Nanobody designs against a heavy metal transport/detoxification protein

The target is a heavy metal transport/detoxification protein from Planomonospora sphaerica, or possibly one domain of it.

Target sequence: MRRRKHITTTTVYTFAGMTCRGCARTATAALDMLGTVREVTVDLPTGQATVVSDGPLPANQVADAVRRAGYELTTLRS

Starting nanobody (VHH), numbered sequentially along the chain: QVQLVESGGGSVQAGGSLRLSCAASGVTGTIFNIGWFRQAPGKQREFVAAIELFLGILYYADSVKGRFTITRDNAKNTMYLQMDSLKPEDTAVYYCNARIELSDGRTYRYWGQGTQVTVSS

All structures and binding effects described here are computed, and none has been measured.

Design 1. E101D, in the binder's CDR3, underperforms the starting design in silico by a wide margin. The original glutamate forms a salt bridge with R21 on a target helix, while the aspartate variant has no reliable pose. Aspartate keeps the charge but is a methylene shorter, so it may not reach the arginine as well. The starting sequence remains the working design.

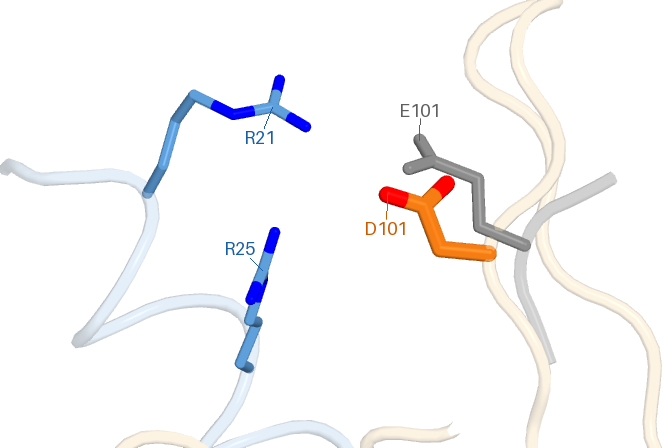
E101D laid onto the earlier pose near target R21 and R25, with the old side chain in gray, the new one in orange and target residues in blue. The close-ups each come from a single predicted structure, whose polar contacts are dashed; the text follows the consensus of the predictions, so the two can differ.

Design 2. With R99M, also in CDR3, the binder comes out behind in the prediction. The arginine rests against target T28 and D32, forms a salt bridge with D32 and hydrogen-bonds to the backbone of R38. Methionine only grazes target V37 through V40. Binder E101, T107 and Y108 pick up contacts, while framework F37 loses its packing against target M33 and L34. The likely problem is that methionine offers length without the charge or hydrogen-bond donors this site can use. R99 stays.

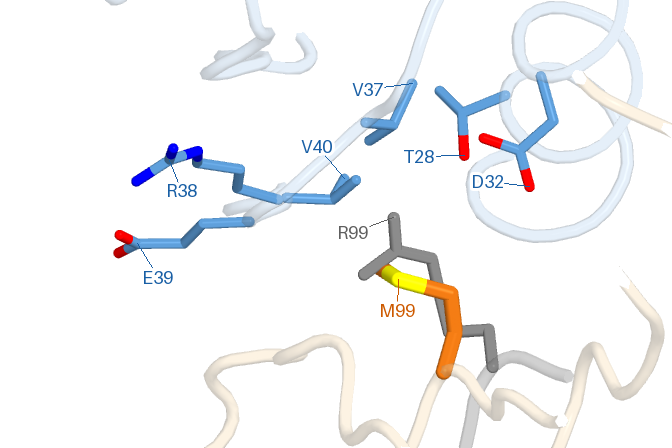
R99M with target T28, D32 and V37 through V40.

Design 3. R99Q falls far behind the working design in the prediction. The arginine's links to target D32 and R38 give way to a complex that cannot be placed with confidence. Glutamine can donate hydrogen bonds, but it is shorter and neutral, which suggests that polarity alone is not enough here. The replacement is dropped.

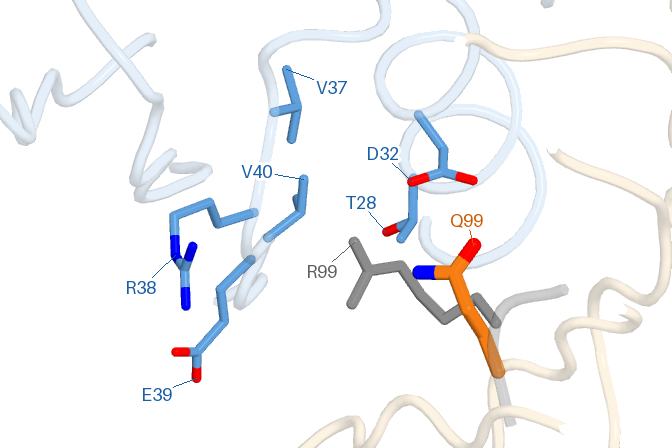
R99Q with target T28, D32 and V37 through V40.

Design 4. The CDR3 replacement T107S outperforms the working design in silico. Threonine makes only glancing contact with V40 on a target strand, whereas serine pairs with it backbone to backbone and adds a side-chain hydrogen bond to its main chain. Binder F32 gains packing against target T28, R106 meets target T41, and E101 gains a salt bridge with target R25. Binder N33 loses its hydrogen bond to target D32, and R99 its packing there. Removing threonine's methyl group may let the loop settle more easily along the strand. T107S enters the working design.

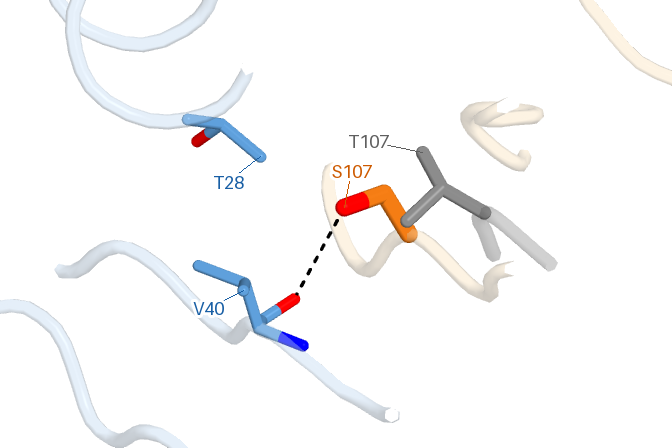
T107S with target T28 and V40.

Design 5. R109Y, in CDR3, underperforms heavily in silico. The arginine forms a salt bridge with target D32 and hydrogen-bonds to the backbone of D32 and L34. Tyrosine keeps the main-chain pairing with target R38, hydrogen-bonds to D32 and lies against D32, V37, R38 and V40, but the salt bridge and the side chain's backbone bonds are gone. Binder N33 and E52 also lose their packing against target A29. The ring's added packing apparently cannot replace a positive group that engages both an acid and the carbonyls at the end of a helix. R109 is kept.

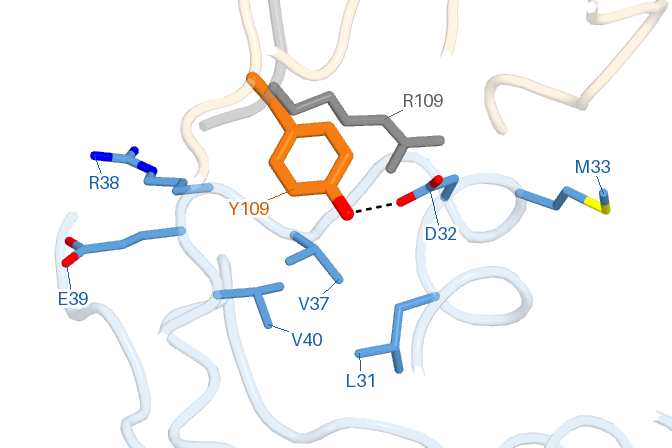
R109Y with target L31 through M33 and V37 through V40.

Design 6. For R99H, the prediction puts the binder far behind the working design. No dependable pose emerges to compare with the arginine's contacts at target T28, D32 and R38. Histidine is shorter and mostly uncharged at neutral pH. Together with methionine and glutamine, it points to a need for both reach and positive charge at this position, and the arginine is retained.

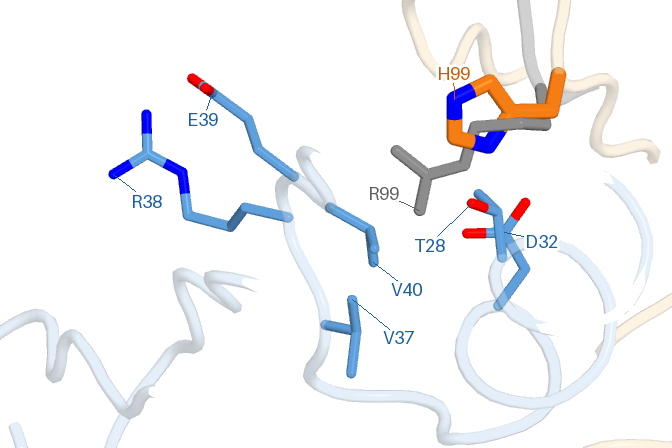
R99H with target T28, D32 and V37 through V40.

Design 7. In CDR2, E52G comes out behind in the prediction. Glutamate leans on A29 in the target helix, and glycine makes no lasting contact. The glutamate has no salt bridge to lose, so the cost probably comes from uncovering a small nonpolar patch or from making CDR2 more flexible. E52 remains.

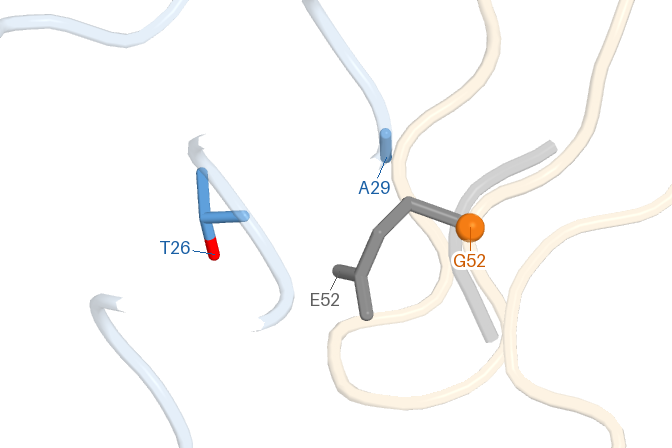
E52G with target T26 and A29.

Design 8. S107R underperforms the working design by a large margin in silico. Serine hydrogen-bonds to the main chain of target V40, while the arginine variant yields no trustworthy pose. A long, positive side chain may crowd the place where CDR3 meets the strand, or be repelled by nearby target R25, though neither can be confirmed without a pose. Serine stays.

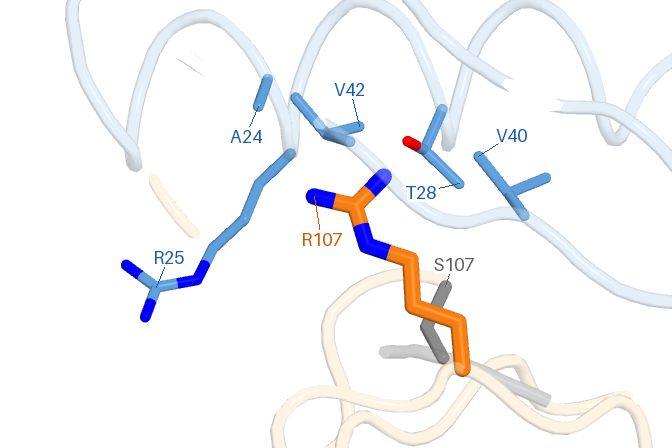
S107R laid onto the earlier pose, with target A24, R25, T28, V40 and V42.

Design 9. D104E, in CDR3, comes out ahead in the prediction. Aspartate has no consistent contact with the target, but glutamate lies against target R21 and forms a salt bridge with it. The extra methylene plausibly supplies the reach. Binder E101 gives up R21 while keeping R25, so each of these target arginines now has its own acidic partner. S107 loses its side-chain hydrogen bond to target V40 but keeps the backbone pairing. The working design becomes T107S+D104E.

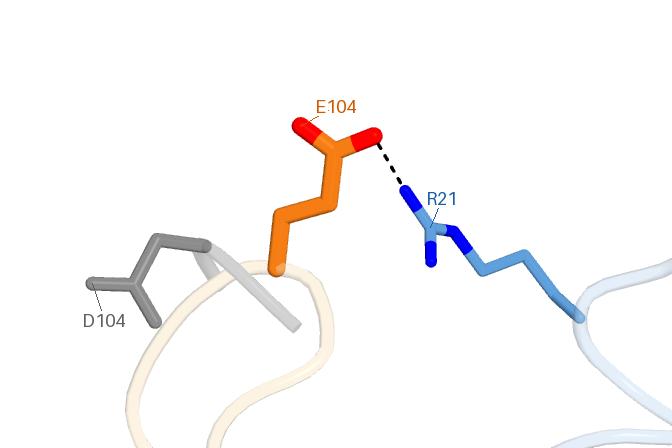
D104E with target R21.

Design 10. E52L runs about level with the working design in silico. Leucine packs against target R25 and T26 in place of the glutamate's contact with A29, and binder E101 regains its salt bridge with target R21. Since leucine is tolerated and glycine is not, the position seems to need some bulk against the helix more than it needs a negative charge. The replacement is not carried forward.

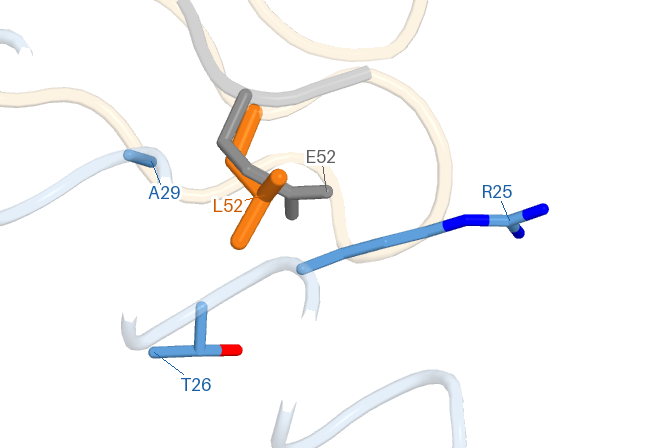
E52L with target R25, T26 and A29.

Design 11. The prediction is essentially unchanged by L55G in CDR2. Leucine only brushes target T26, and glycine has no persistent contact. So light a touch at the edge of the interface probably contributes little. The working design keeps L55.

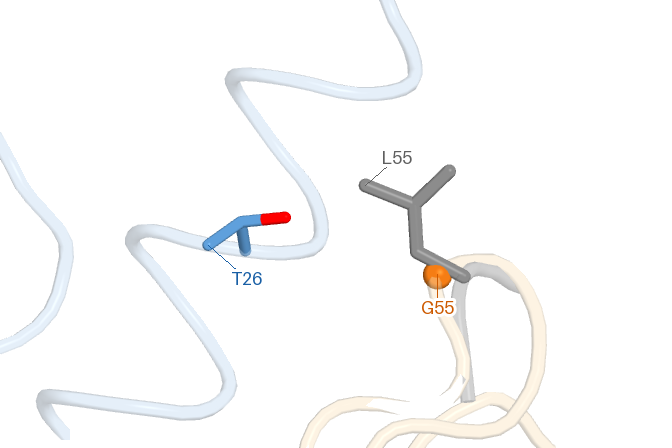
L55G with target T26.

Design 12. L58I, also in CDR2, comes out roughly even in the prediction. Neither leucine nor isoleucine holds a contact with the target. Exchanging similar hydrophobic side chains away from the interface would be expected to matter little, and L58 is left in place.

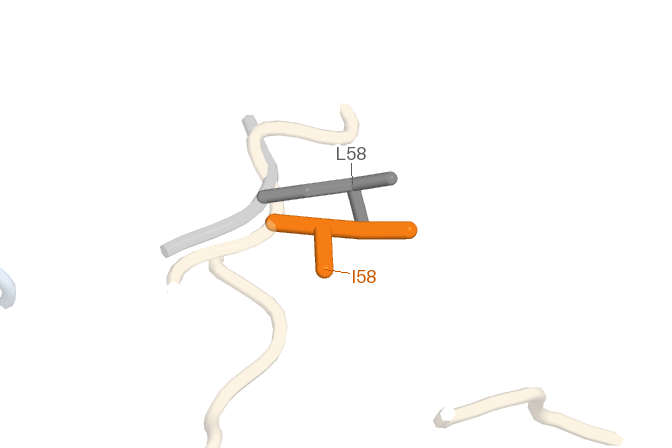
L58I, with no target residue close enough to be drawn.

Design 13. S107T, which restores the starting residue while keeping E104, underperforms the working design in silico. Threonine retains the backbone pairing with target V40 and even adds a side-chain hydrogen bond to it, so those bonds alone do not explain the preference for serine. Binder E104, however, loses both its packing and its salt bridge with target R21, which pairs with E101 again. New contacts from binder N33 to target D32 and from R99 to target V40 do not make up the difference. The branched side chain may shift CDR3 enough to draw E104 away. S107 is retained.

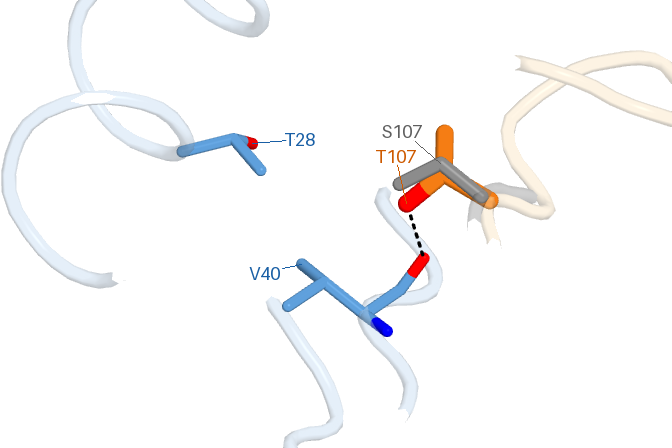
S107T with target T28 and V40.

Design 14. With L55F, the design neither gains nor loses appreciably in the prediction. The ring rests on target G22, whereas leucine just skims T26. Glycine, leucine and phenylalanine all fare alike here, suggesting that packing from this position adds little. L55 stays.

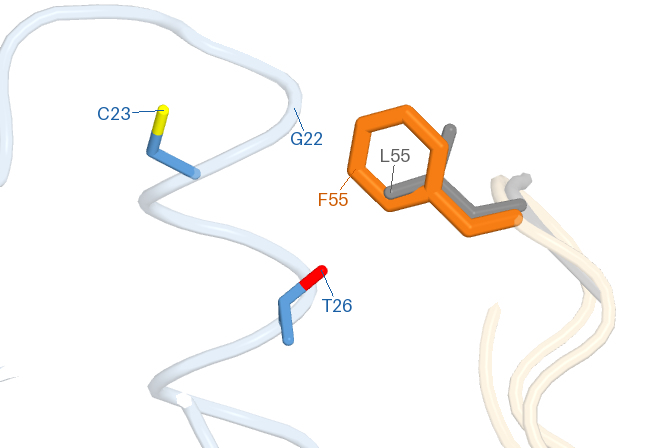
L55F with target G22, C23 and T26.

Design 15. The CDR1 replacement N33R comes out behind in the prediction. Asparagine sits against target A29. Arginine keeps that contact, hydrogen-bonds to the A29 backbone and packs against target D32, but forms no salt bridge with it. Binder R109 also shifts, trading its hydrogen bond to the backbone of target G35 for one to V37. The added contacts do not explain the outcome, though more positive charge may be unwelcome where binder R99 and R109 already pair with D32. N33 is kept.

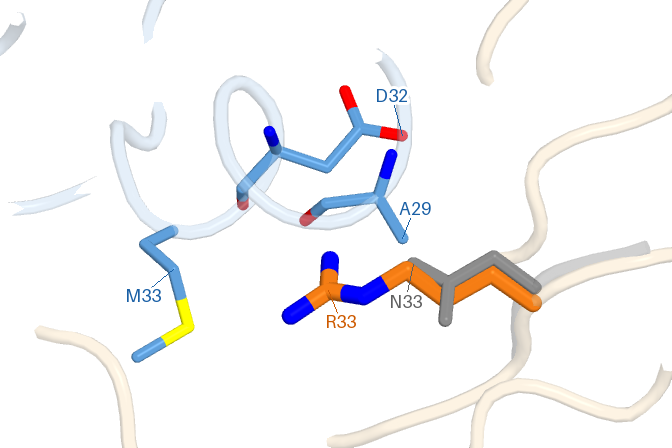
N33R with target A29, D32 and M33.

Design 16. F54G, in CDR2, performs about the same as the working design in silico. Phenylalanine lies against target G22, and glycine makes no stable contact. As at position 55, covering this part of the helix appears to be optional. The replacement is not adopted.

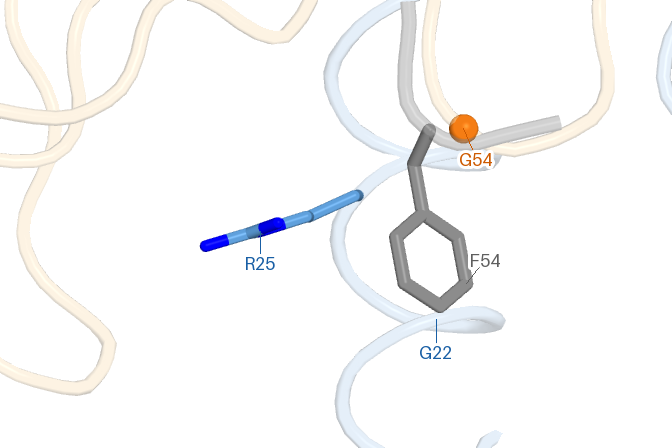
F54G with target G22 and R25.

The best design overall is T107S+D104E, from design 9. It comes out far ahead of the starting nanobody in the prediction, with moderate confidence in the modelled interface.

Final sequence: QVQLVESGGGSVQAGGSLRLSCAASGVTGTIFNIGWFRQAPGKQREFVAAIELFLGILYYADSVKGRFTITRDNAKNTMYLQMDSLKPEDTAVYYCNARIELSEGRSYRYWGQGTQVTVSS

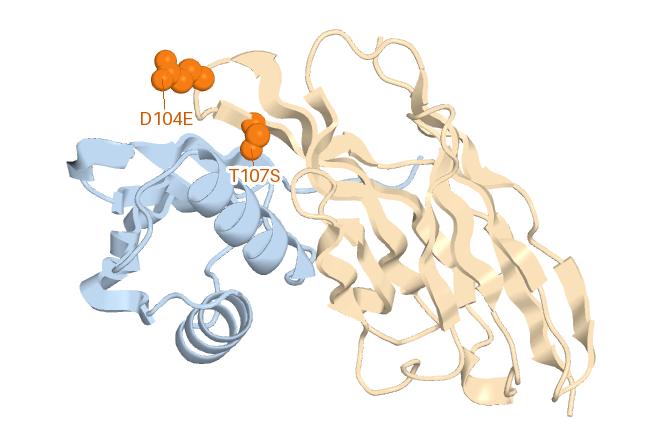
The final complex, with the target in pale blue, the binder in pale orange and the side chains changed by T107S+D104E as orange spheres.

Against this target, the predictions favor a CDR3 that matches the charges on the helix and runs along the neighboring strand. They favor arginine at binder positions 99 and 109, where it pairs with target D32 and donates hydrogen bonds to the nearby backbone. At 101 and 104 they favor glutamate over the shorter aspartate, reaching target R25 and R21 respectively. Position 107 does best with a small, unbranched serine, in a stretch where the main chains of binder G105, S107 and R109 pair with target V42, V40 and R38.

Packing completes the modelled interface. Binder F32 lies against target R25 and T28, Y108 against target E39, and F37, F47 and Y59 around target M33, although none of these was varied. Over target A29, the predictions prefer asparagine to arginine at binder position 33, and position 52 accepts glutamate or leucine. Positions 54, 55 and 58 tolerate the replacements tried, with no predicted gain. The changes to avoid are removing either arginine that pairs with D32, shortening the glutamates at 101 and 104, enlarging the side chain at 107, adding an arginine at 33 and cutting position 52 down to glycine.